Mutating a nanobody against the toxin RelG

The target is the toxin RelG from Actinomycetes. Its site combines a helical surface, rich in nonpolar side chains and bordered by charged ones, with nearby strand and loop residues.

Target sequence: MSELPWKVELTPGARRDLGRLPENVAWAAMTFVTERLPVNPYRIGKPLNDPYAHLRSARMGHYRVLYRIDEDRGAVYVVAIRPRSDVYGIH

Starting nanobody sequence: QVQLQESGGGLVQAGGSLRLSCAVSGSISGIRIVGWYRQAPGKQREFVASISYLDLTIYRDSVKGRFTISRDNAKNTVYLQMNSLKPEDTAVYYCNARKRVSRNSADATDYWGQGTQVTVSS

Folding the sequences together gives this model.
């Protein structure tokens, strides 16, 4: 049986978010997205509440990584990388 | 198992440009991040720039806007274009590749090149 990791893709917004991060945080985010997230996206984060339950959030230090899982494609789509204190949130 | 060969170093005047190359060969399946580090005499090795298989790029703050990392997958080569060079950029530049231990592991092994000297005169 093949044990391929999940395919990872980033929206243009998530790529912009990563580019705005301080150096040490940007490194952590890149390694999280490329090395940790695709191994087990169901365990590394939790679903958001309705109406955003299609999105998941994973904690990365003082930041969160927002993503969705597409089982049909075997892919994880990263949609945002934001400070956990960013309170406007996704409602 | 993974070999990294740096090239493109040399002596250049301040304000000048150099392009470093890192040719990657061997068992390259599973390499997800390739990066550049540098070490000046008497200093610790420091991060410069990296690029992932998703083309995500990260730069040390002091080189943003001056250095650009890129890759050519057909040649299995990663480049560091260094513009507006300053004397403080003088160092041995090392290529690093991070390769997954296995398909279902976040663990990784680092491979290092031998380094290429960059010297920036004032």
């Amino acid at each position: 049986m093949s044990e391929l990791p999940w395919k990872v893709e980033l929206t243009p917004g998530a790529r912009r978010d990563l580019g705005r991060l301080p150096e040490n945080v940007a490194w952590a985010a890149m390694t999280f997205v490329t090395e940790r997230l695709p191994v087990n996206p169901y365990r590394i984060g939790k679903p958001l509440n309705d109406p955003y339950a299609h999105l998941r959030s994973a904690r990365m230090g003082h930041y969160r990584v927002l993503y969705r899982i597409d089982e049909d494609r075997g892919a994880v789509y990263v949609v945002a990388i934001r400070p956990r204190s960013d309170v406007y949130g996704i409602h | 198992q993974v070999q990294l060969q740096e090239s493109g170093g040399g002596l250049v005047q301040a304000g000048g440009s150099l392009r470093l190359s890192c040719a990657v060969s061997g068992s390259i399946s599973g390499i997800r991040i390739v990066g550049w580090y540098r070490q000046a005499p008497g200093k610790q090795r420091e991060f410069v720039a990296s690029i992932s298989y998703l083309d995500l790029t990260i730069y040390r703050d002091s080189v943003k806007g001056r250095f650009t990392i890129s890759r050519d997958n057909a040649k299995n080569t990663v480049y560091l274009q260094m513009n507006s060079l300053k004397p403080e950029d003088t160092a041995v530049y090392y290529c690093n590749a991070r390769k997954r231990v296995s398909r279902n592991s976040a663990d990784a092994t680092d491979y290092w090149g031998q380094g290429t000297q960059v010297t920036v005169s004032s």

All structures and binding effects here are computed predictions, and none was measured. Numbering runs sequentially along each chain, not by an antibody scheme. Target residues are labelled as such; all others are the nanobody's. Each variant is built on and compared with the current lead, initially the starting nanobody.

Q: In CDR2, S50 grazes target W27 and M30, while L56 packs against target L10, R15 and M30. Should I expect S50N with L56E to boost binding?

A: No, expect a steep decline, with no reliable pose. Burying glutamate in a largely nonpolar patch is probably costly, though S50N may contribute.

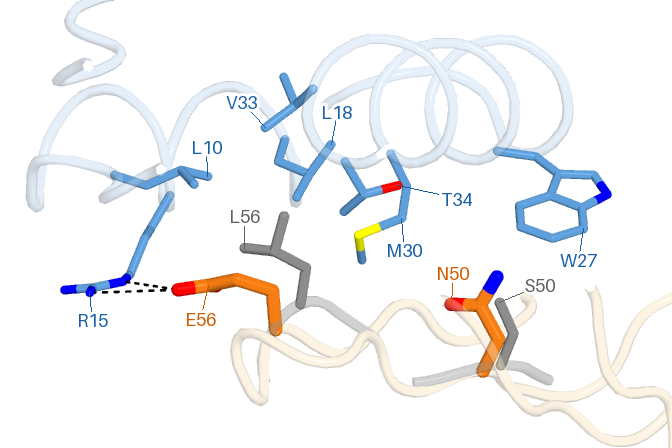
L56E and S50N near target L10, R15, W27 and M30, with old side chains gray, new ones orange and target residues blue. Dashes in these pictures mark polar contacts in a single prediction; the discussion ignores those that don't recur across predictions.

Q: A108 in CDR3 has no lasting target contact. Does A108V impair binding?

A: No, predicted binding is left intact. V108 only brushes target E35, whose salt bridge passes from R98 to R32, apparently an even trade.

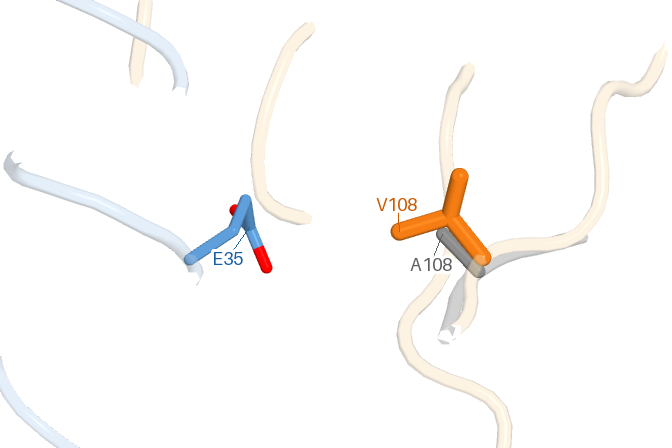
A108V beside target E35.

Q: R32 in CDR1 lightly touches target T34 and E35, S50 grazes target W27 and M30, and S105 in CDR3 skims target V39. Would R32L, S50Y and S105G be preferred over the current lead?

A: No, neither design is predicted to bind better. L32 packs against target E35 and Y50 against target W27 and M30, but contacts lost by F47, L56 and R60 may offset this.

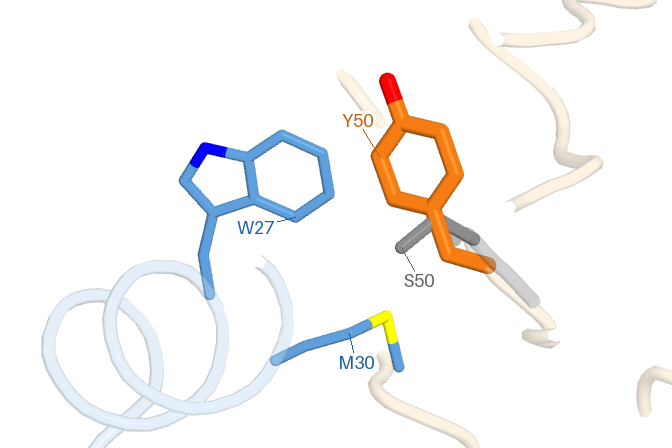
S50Y with target W27 and M30.

Q: In CDR2, L54 packs against target V8 and makes a backbone hydrogen bond to target R15, while I58 rests on target L18, A26 and M30. R100 in CDR3 grazes target T34, E35 and V39. Is the L54K, I58A, R100K variant a stronger binder?

A: No, it is predicted to be much weaker and finds no dependable pose. Charging one hydrophobic anchor while shrinking another is a plausible cause.

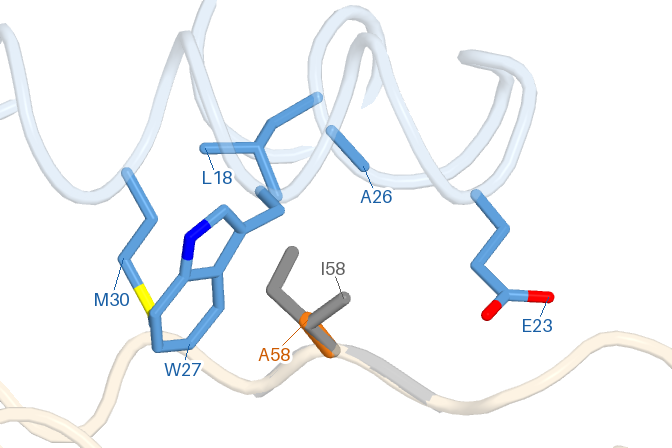
I58A, laid onto the earlier design's pose, with target L18, A26 and M30.

Q: S52 in CDR2 lies against target M30, and A106 in CDR3 brushes target E35, R36 and V39. Should S52G with A106E be considered a gain-of-binding variant?

A: No, predicted binding falls sharply and the pose is uncertain. Glycine may loosen CDR2, or E106 may repel target E35.

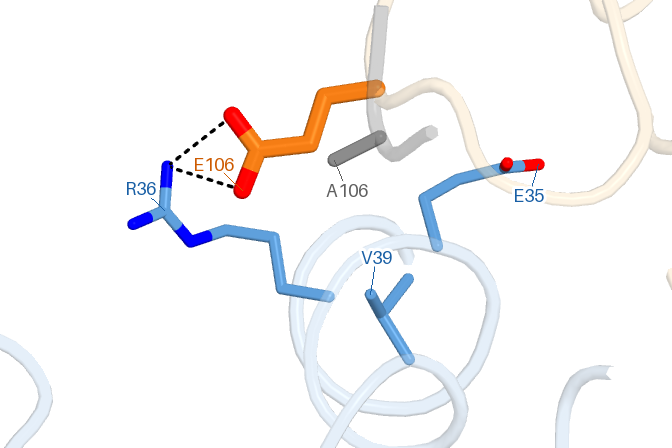
A106E near target E35, R36 and V39.

Q: I58 contacts target L18, A26 and M30, and R103 in CDR3 leans on target E3 and L4. Should I expect I58L with R103M to boost binding?

A: No, expect little change. L58 keeps its partners and adds target W27, while M103 holds only target L4. Leucine preserves size and hydrophobicity, which probably explains the tolerance.

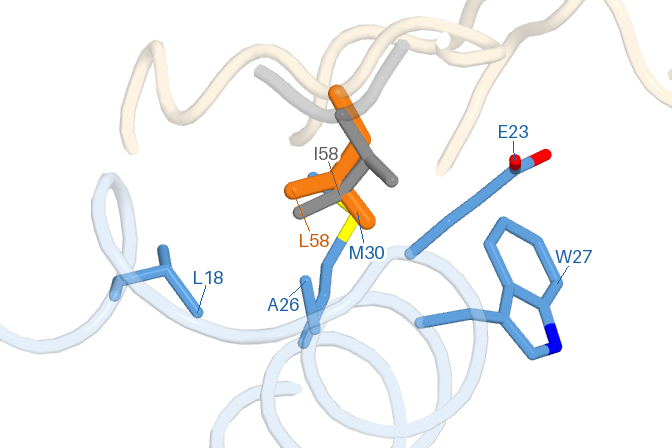
I58L among target L18, A26, W27 and M30.

Q: R32 grazes target T34 and E35, neighboring I33 packs against target W27, M30 and T31, and L54 meets target V8 and R15. Do R32W, I33V and L54R impair binding?

A: Yes, predicted binding is badly impaired, with no trustworthy pose. Added bulk, trimmed packing or a charge beside target V8 could each be responsible.

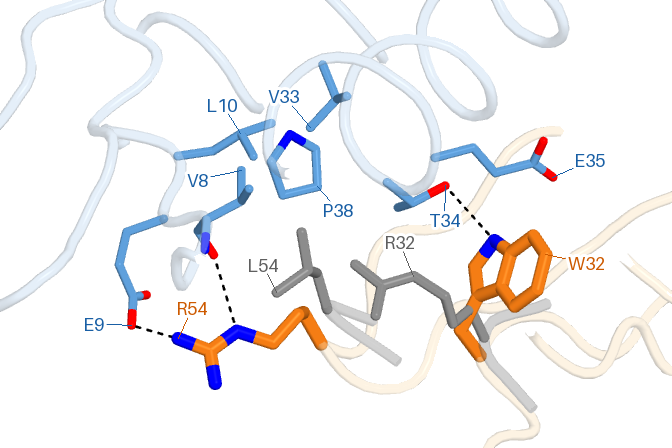
L54R and R32W near target V8, L10, T34 and E35.

Q: In CDR3, R98 forms a salt bridge with target E35, and R100 skims target T34, E35 and V39. Would R98Y with R100L be preferred over the current lead?

A: No, the lead is predicted to bind far better, and the variant has no settled pose. Removing both positive charges near target E35 may be too much, or the new shapes may fit poorly.

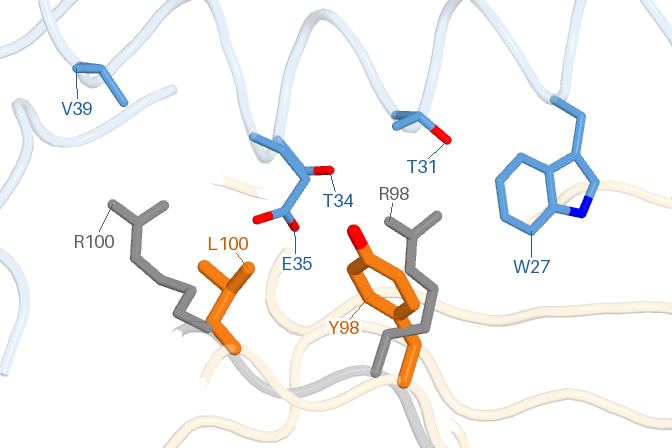
R98Y and R100L near target W27, T34 and E35.

Q: I58 sits against target L18, A26 and M30. Is the I58Y variant a stronger binder?

A: No, it is predicted to be far weaker, lacking a credible pose. This lone mutation suggests that the space cannot take a large aromatic ring.

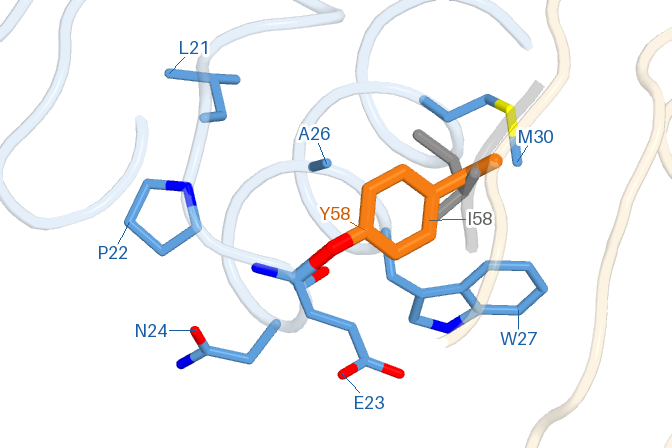
I58Y near target E23, A26, W27 and M30.

Q: Y53 in CDR2 packs against target T34, I58 against target L18, A26 and M30, and R103 against target E3 and L4. Should Y53R, I58A and R103I be considered a gain-of-binding variant?

A: No, a large loss is predicted, and no convincing pose emerges. Alanine may again underfill position 58, though it is never tested alone.

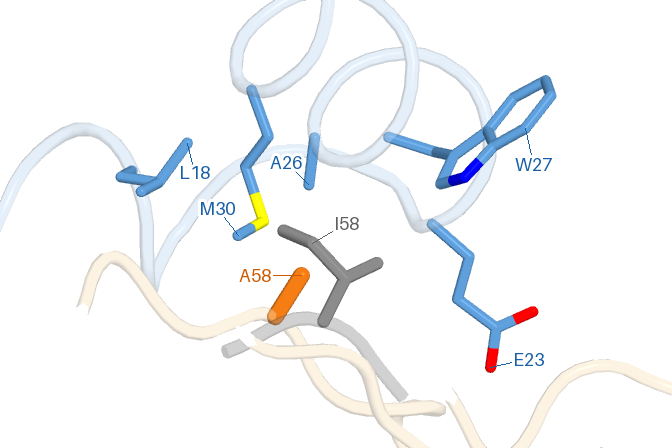
I58A with target L18, A26 and M30.

Q: R98 pairs with the opposite charge of target E35. Should I expect R98D to boost binding?

A: Yes, a large boost is likely, and this becomes the current lead. D98 makes no steady target contact, but the pose shifts. R32 takes over the salt bridge, and V101 packs against target M30 and makes a backbone hydrogen bond to target T31. The gain seems to come from this rearrangement.

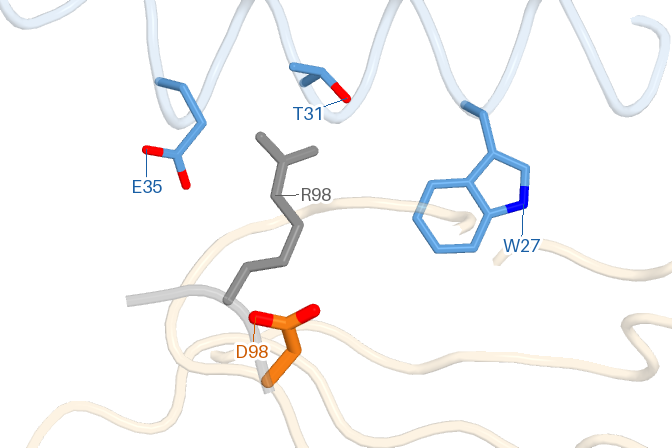
R98D near target W27, T31 and E35.

Q: I58 now packs against target A26, W27 and M30, while D98 has no regular partner. Does I58V with the reversion D98R impair binding?

A: No, predicted binding improves, making this the current lead. The pose shifts again: V58 keeps the same partners, R98 regains its salt bridge and packs against target W27, and R32 settles onto target T34 and E35. Only I58V now separates the lead from the start, so valine earns the credit for that net gain, perhaps by letting the nanobody seat more snugly.

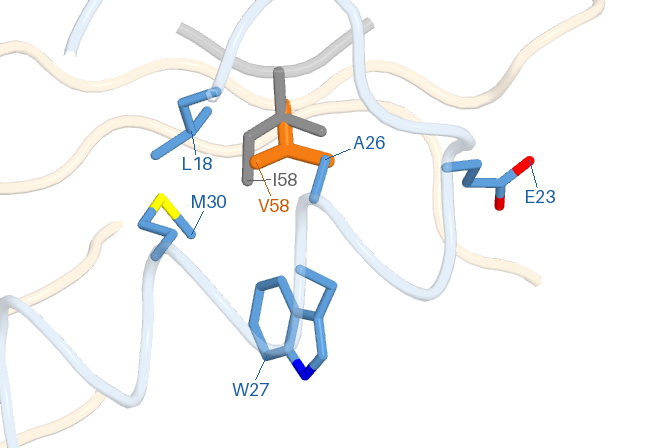
I58V with target A26, W27 and M30.

Q: R103 rests on target L4, and A106 on target R36. Would R103P with A106P be preferred over the current lead?

A: No, the lead is predicted to bind much better. P106 still meets target R36, but P103 only grazes target P5, and N104 loses target P5 and V39. Two prolines may constrain CDR3 awkwardly.

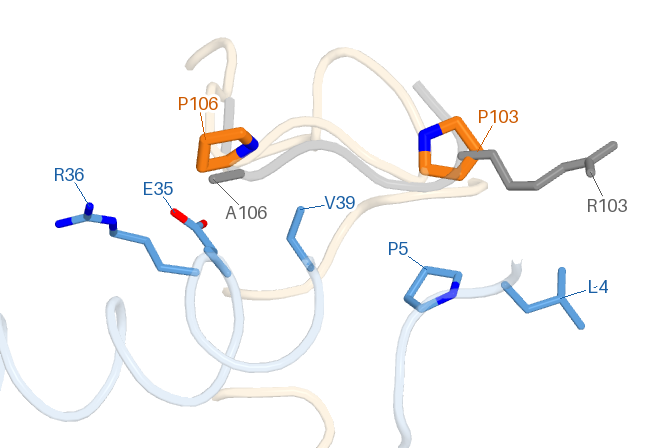
A106P and R103P near target L4, P5 and R36.

Q: R103 and A106 contact target L4 and R36 respectively, and A108 brushes target E35. Is the R103P, A106P, A108V variant a stronger binder?

A: No, it is predicted to be weaker. P103 packs against target P5, but P106 and V108 make only glancing contact, N104 again loses packing, and R98 loses its salt bridge. Adding V108 softens the previous variant's loss, for reasons the contacts leave unclear.

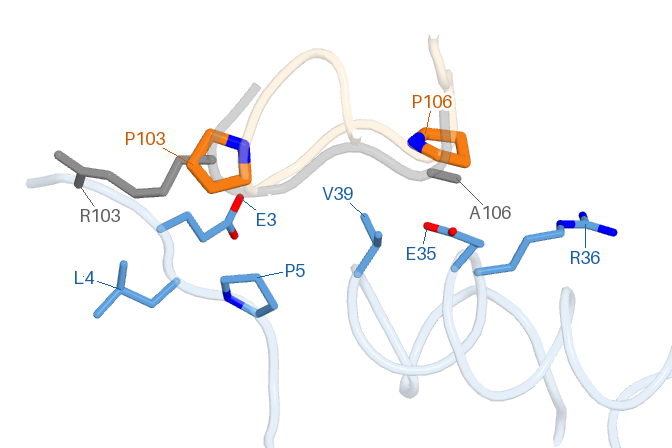
R103P and A106P near target L4, P5, E35 and R36.

Q: S50 packs against target W27, while L54 contacts target V8 and L10 and makes its backbone hydrogen bond to target R15. Should S50G with L54Y be considered a gain-of-binding variant?

A: No, it is predicted to lose heavily. G50 hardly reaches the target, and Y54 trades target L10 and R15 for target T34. Y53's packing and R32's salt bridge also disappear, suggesting that the ring displaces CDR2.

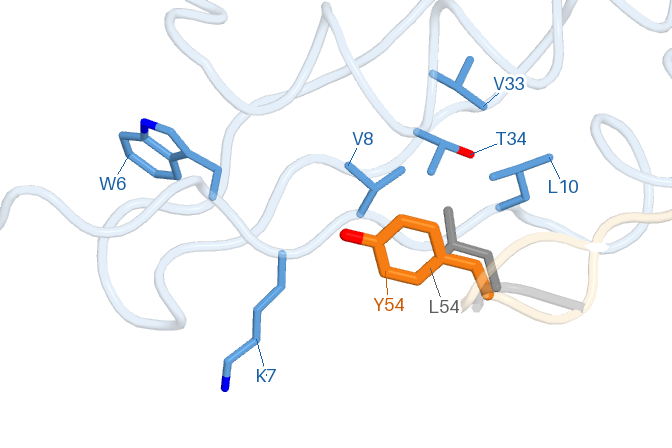
L54Y near target V8, L10 and T34.

Q: R32 packs against target T34 and salt-bridges target E35, Y53 lies on target T34, and R100 grazes target P5. Should I expect R32V, Y53I and R100V to boost binding?

A: No, expect a large decline. I53 keeps target T34 and both valines touch target E35, but I33 loses much of its packing. Valine cannot hydrogen-bond to a carboxylate through its side chain, which may add to the cost.

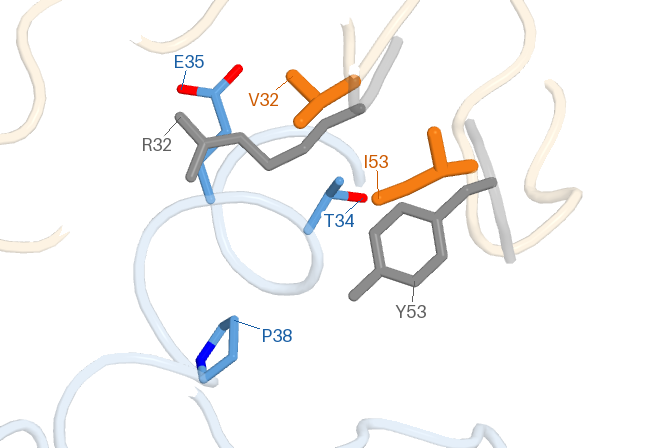
R32V and Y53I near target T34 and E35.

Q: L54 engages target V8, L10 and R15. N104 in CDR3 packs along target E3, L4, P5 and V39, hydrogen-bonding to the backbone of target E3 and V39. Does L54W with N104Y impair binding?

A: Yes, predicted binding is severely impaired. W54 adds target V33 and T34 but loses the hydrogen bond, Y104 retains only target E3, and R32 loses its salt bridge. Despite new contacts elsewhere, the rings probably fit less well than the smaller originals.

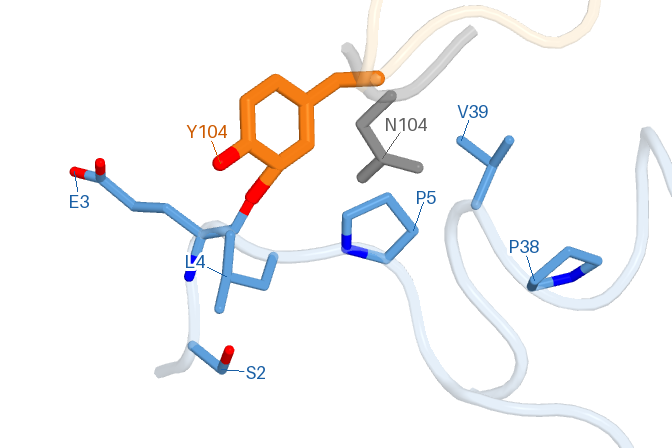
N104Y near target E3, L4, P5 and V39.

Q: R32 contacts target T34 and salt-bridges target E35, R103 rests on target L4, and A108 brushes target E35. Would R32T, R103P and A108V be preferred over the current lead?

A: Yes, this variant is predicted to bind better and becomes the lead. T32 hydrogen-bonds to target E35, V108 packs against that glutamate, and P103 makes only light contact. S52 and R100 gain hydrogen bonds to target T34. Threonine's hydroxyl plausibly replaces the salt bridge, though no mutation can be credited alone.

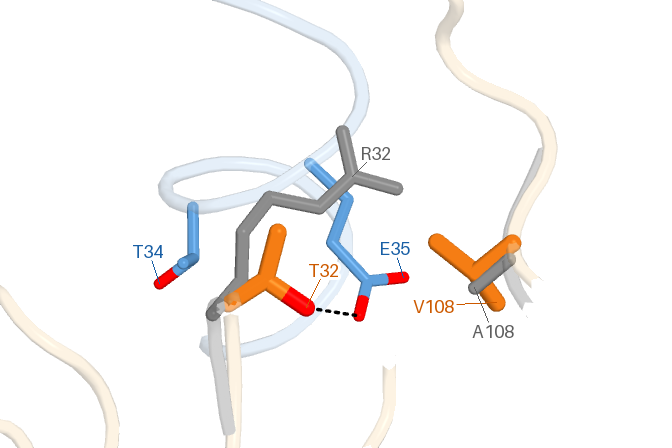
R32T and A108V near target T34 and E35.

The best design overall carries R32T, I58V, R103P and A108V. It has a confidently modelled interface and is predicted to bind far better than the start.

Final nanobody sequence: QVQLQESGGGLVQAGGSLRLSCAVSGSISGITIVGWYRQAPGKQREFVASISYLDLTVYRDSVKGRFTISRDNAKNTVYLQMNSLKPEDTAVYYCNARKRVSPNSADVTDYWGQGTQVTVSS

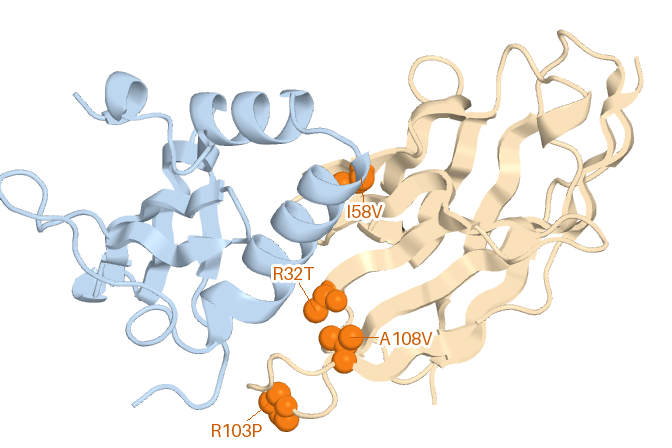
The whole final complex, with the target pale blue, the nanobody pale orange and side chains that differ from the start as orange spheres.

The predictions favor a hydrophobic core of modest side chains: I33, F47 and V58 around target W27, with L54 and L56 covering target V8, L10 and L18. Position 58 does best with valine, appears to tolerate leucine and rejects tyrosine. Around this core, they favor polar partners for target T34 and E35, supplied by T32, S52, R98 and R100, although R98 is dispensable in a shifted pose. A compact N104 suits the target's N-terminal loop.

Judging mostly from combined mutations, the predictions argue against charges at 54 or 56, aromatic rings at 54 or 104, alanine at 58, and prolines at both 103 and 106.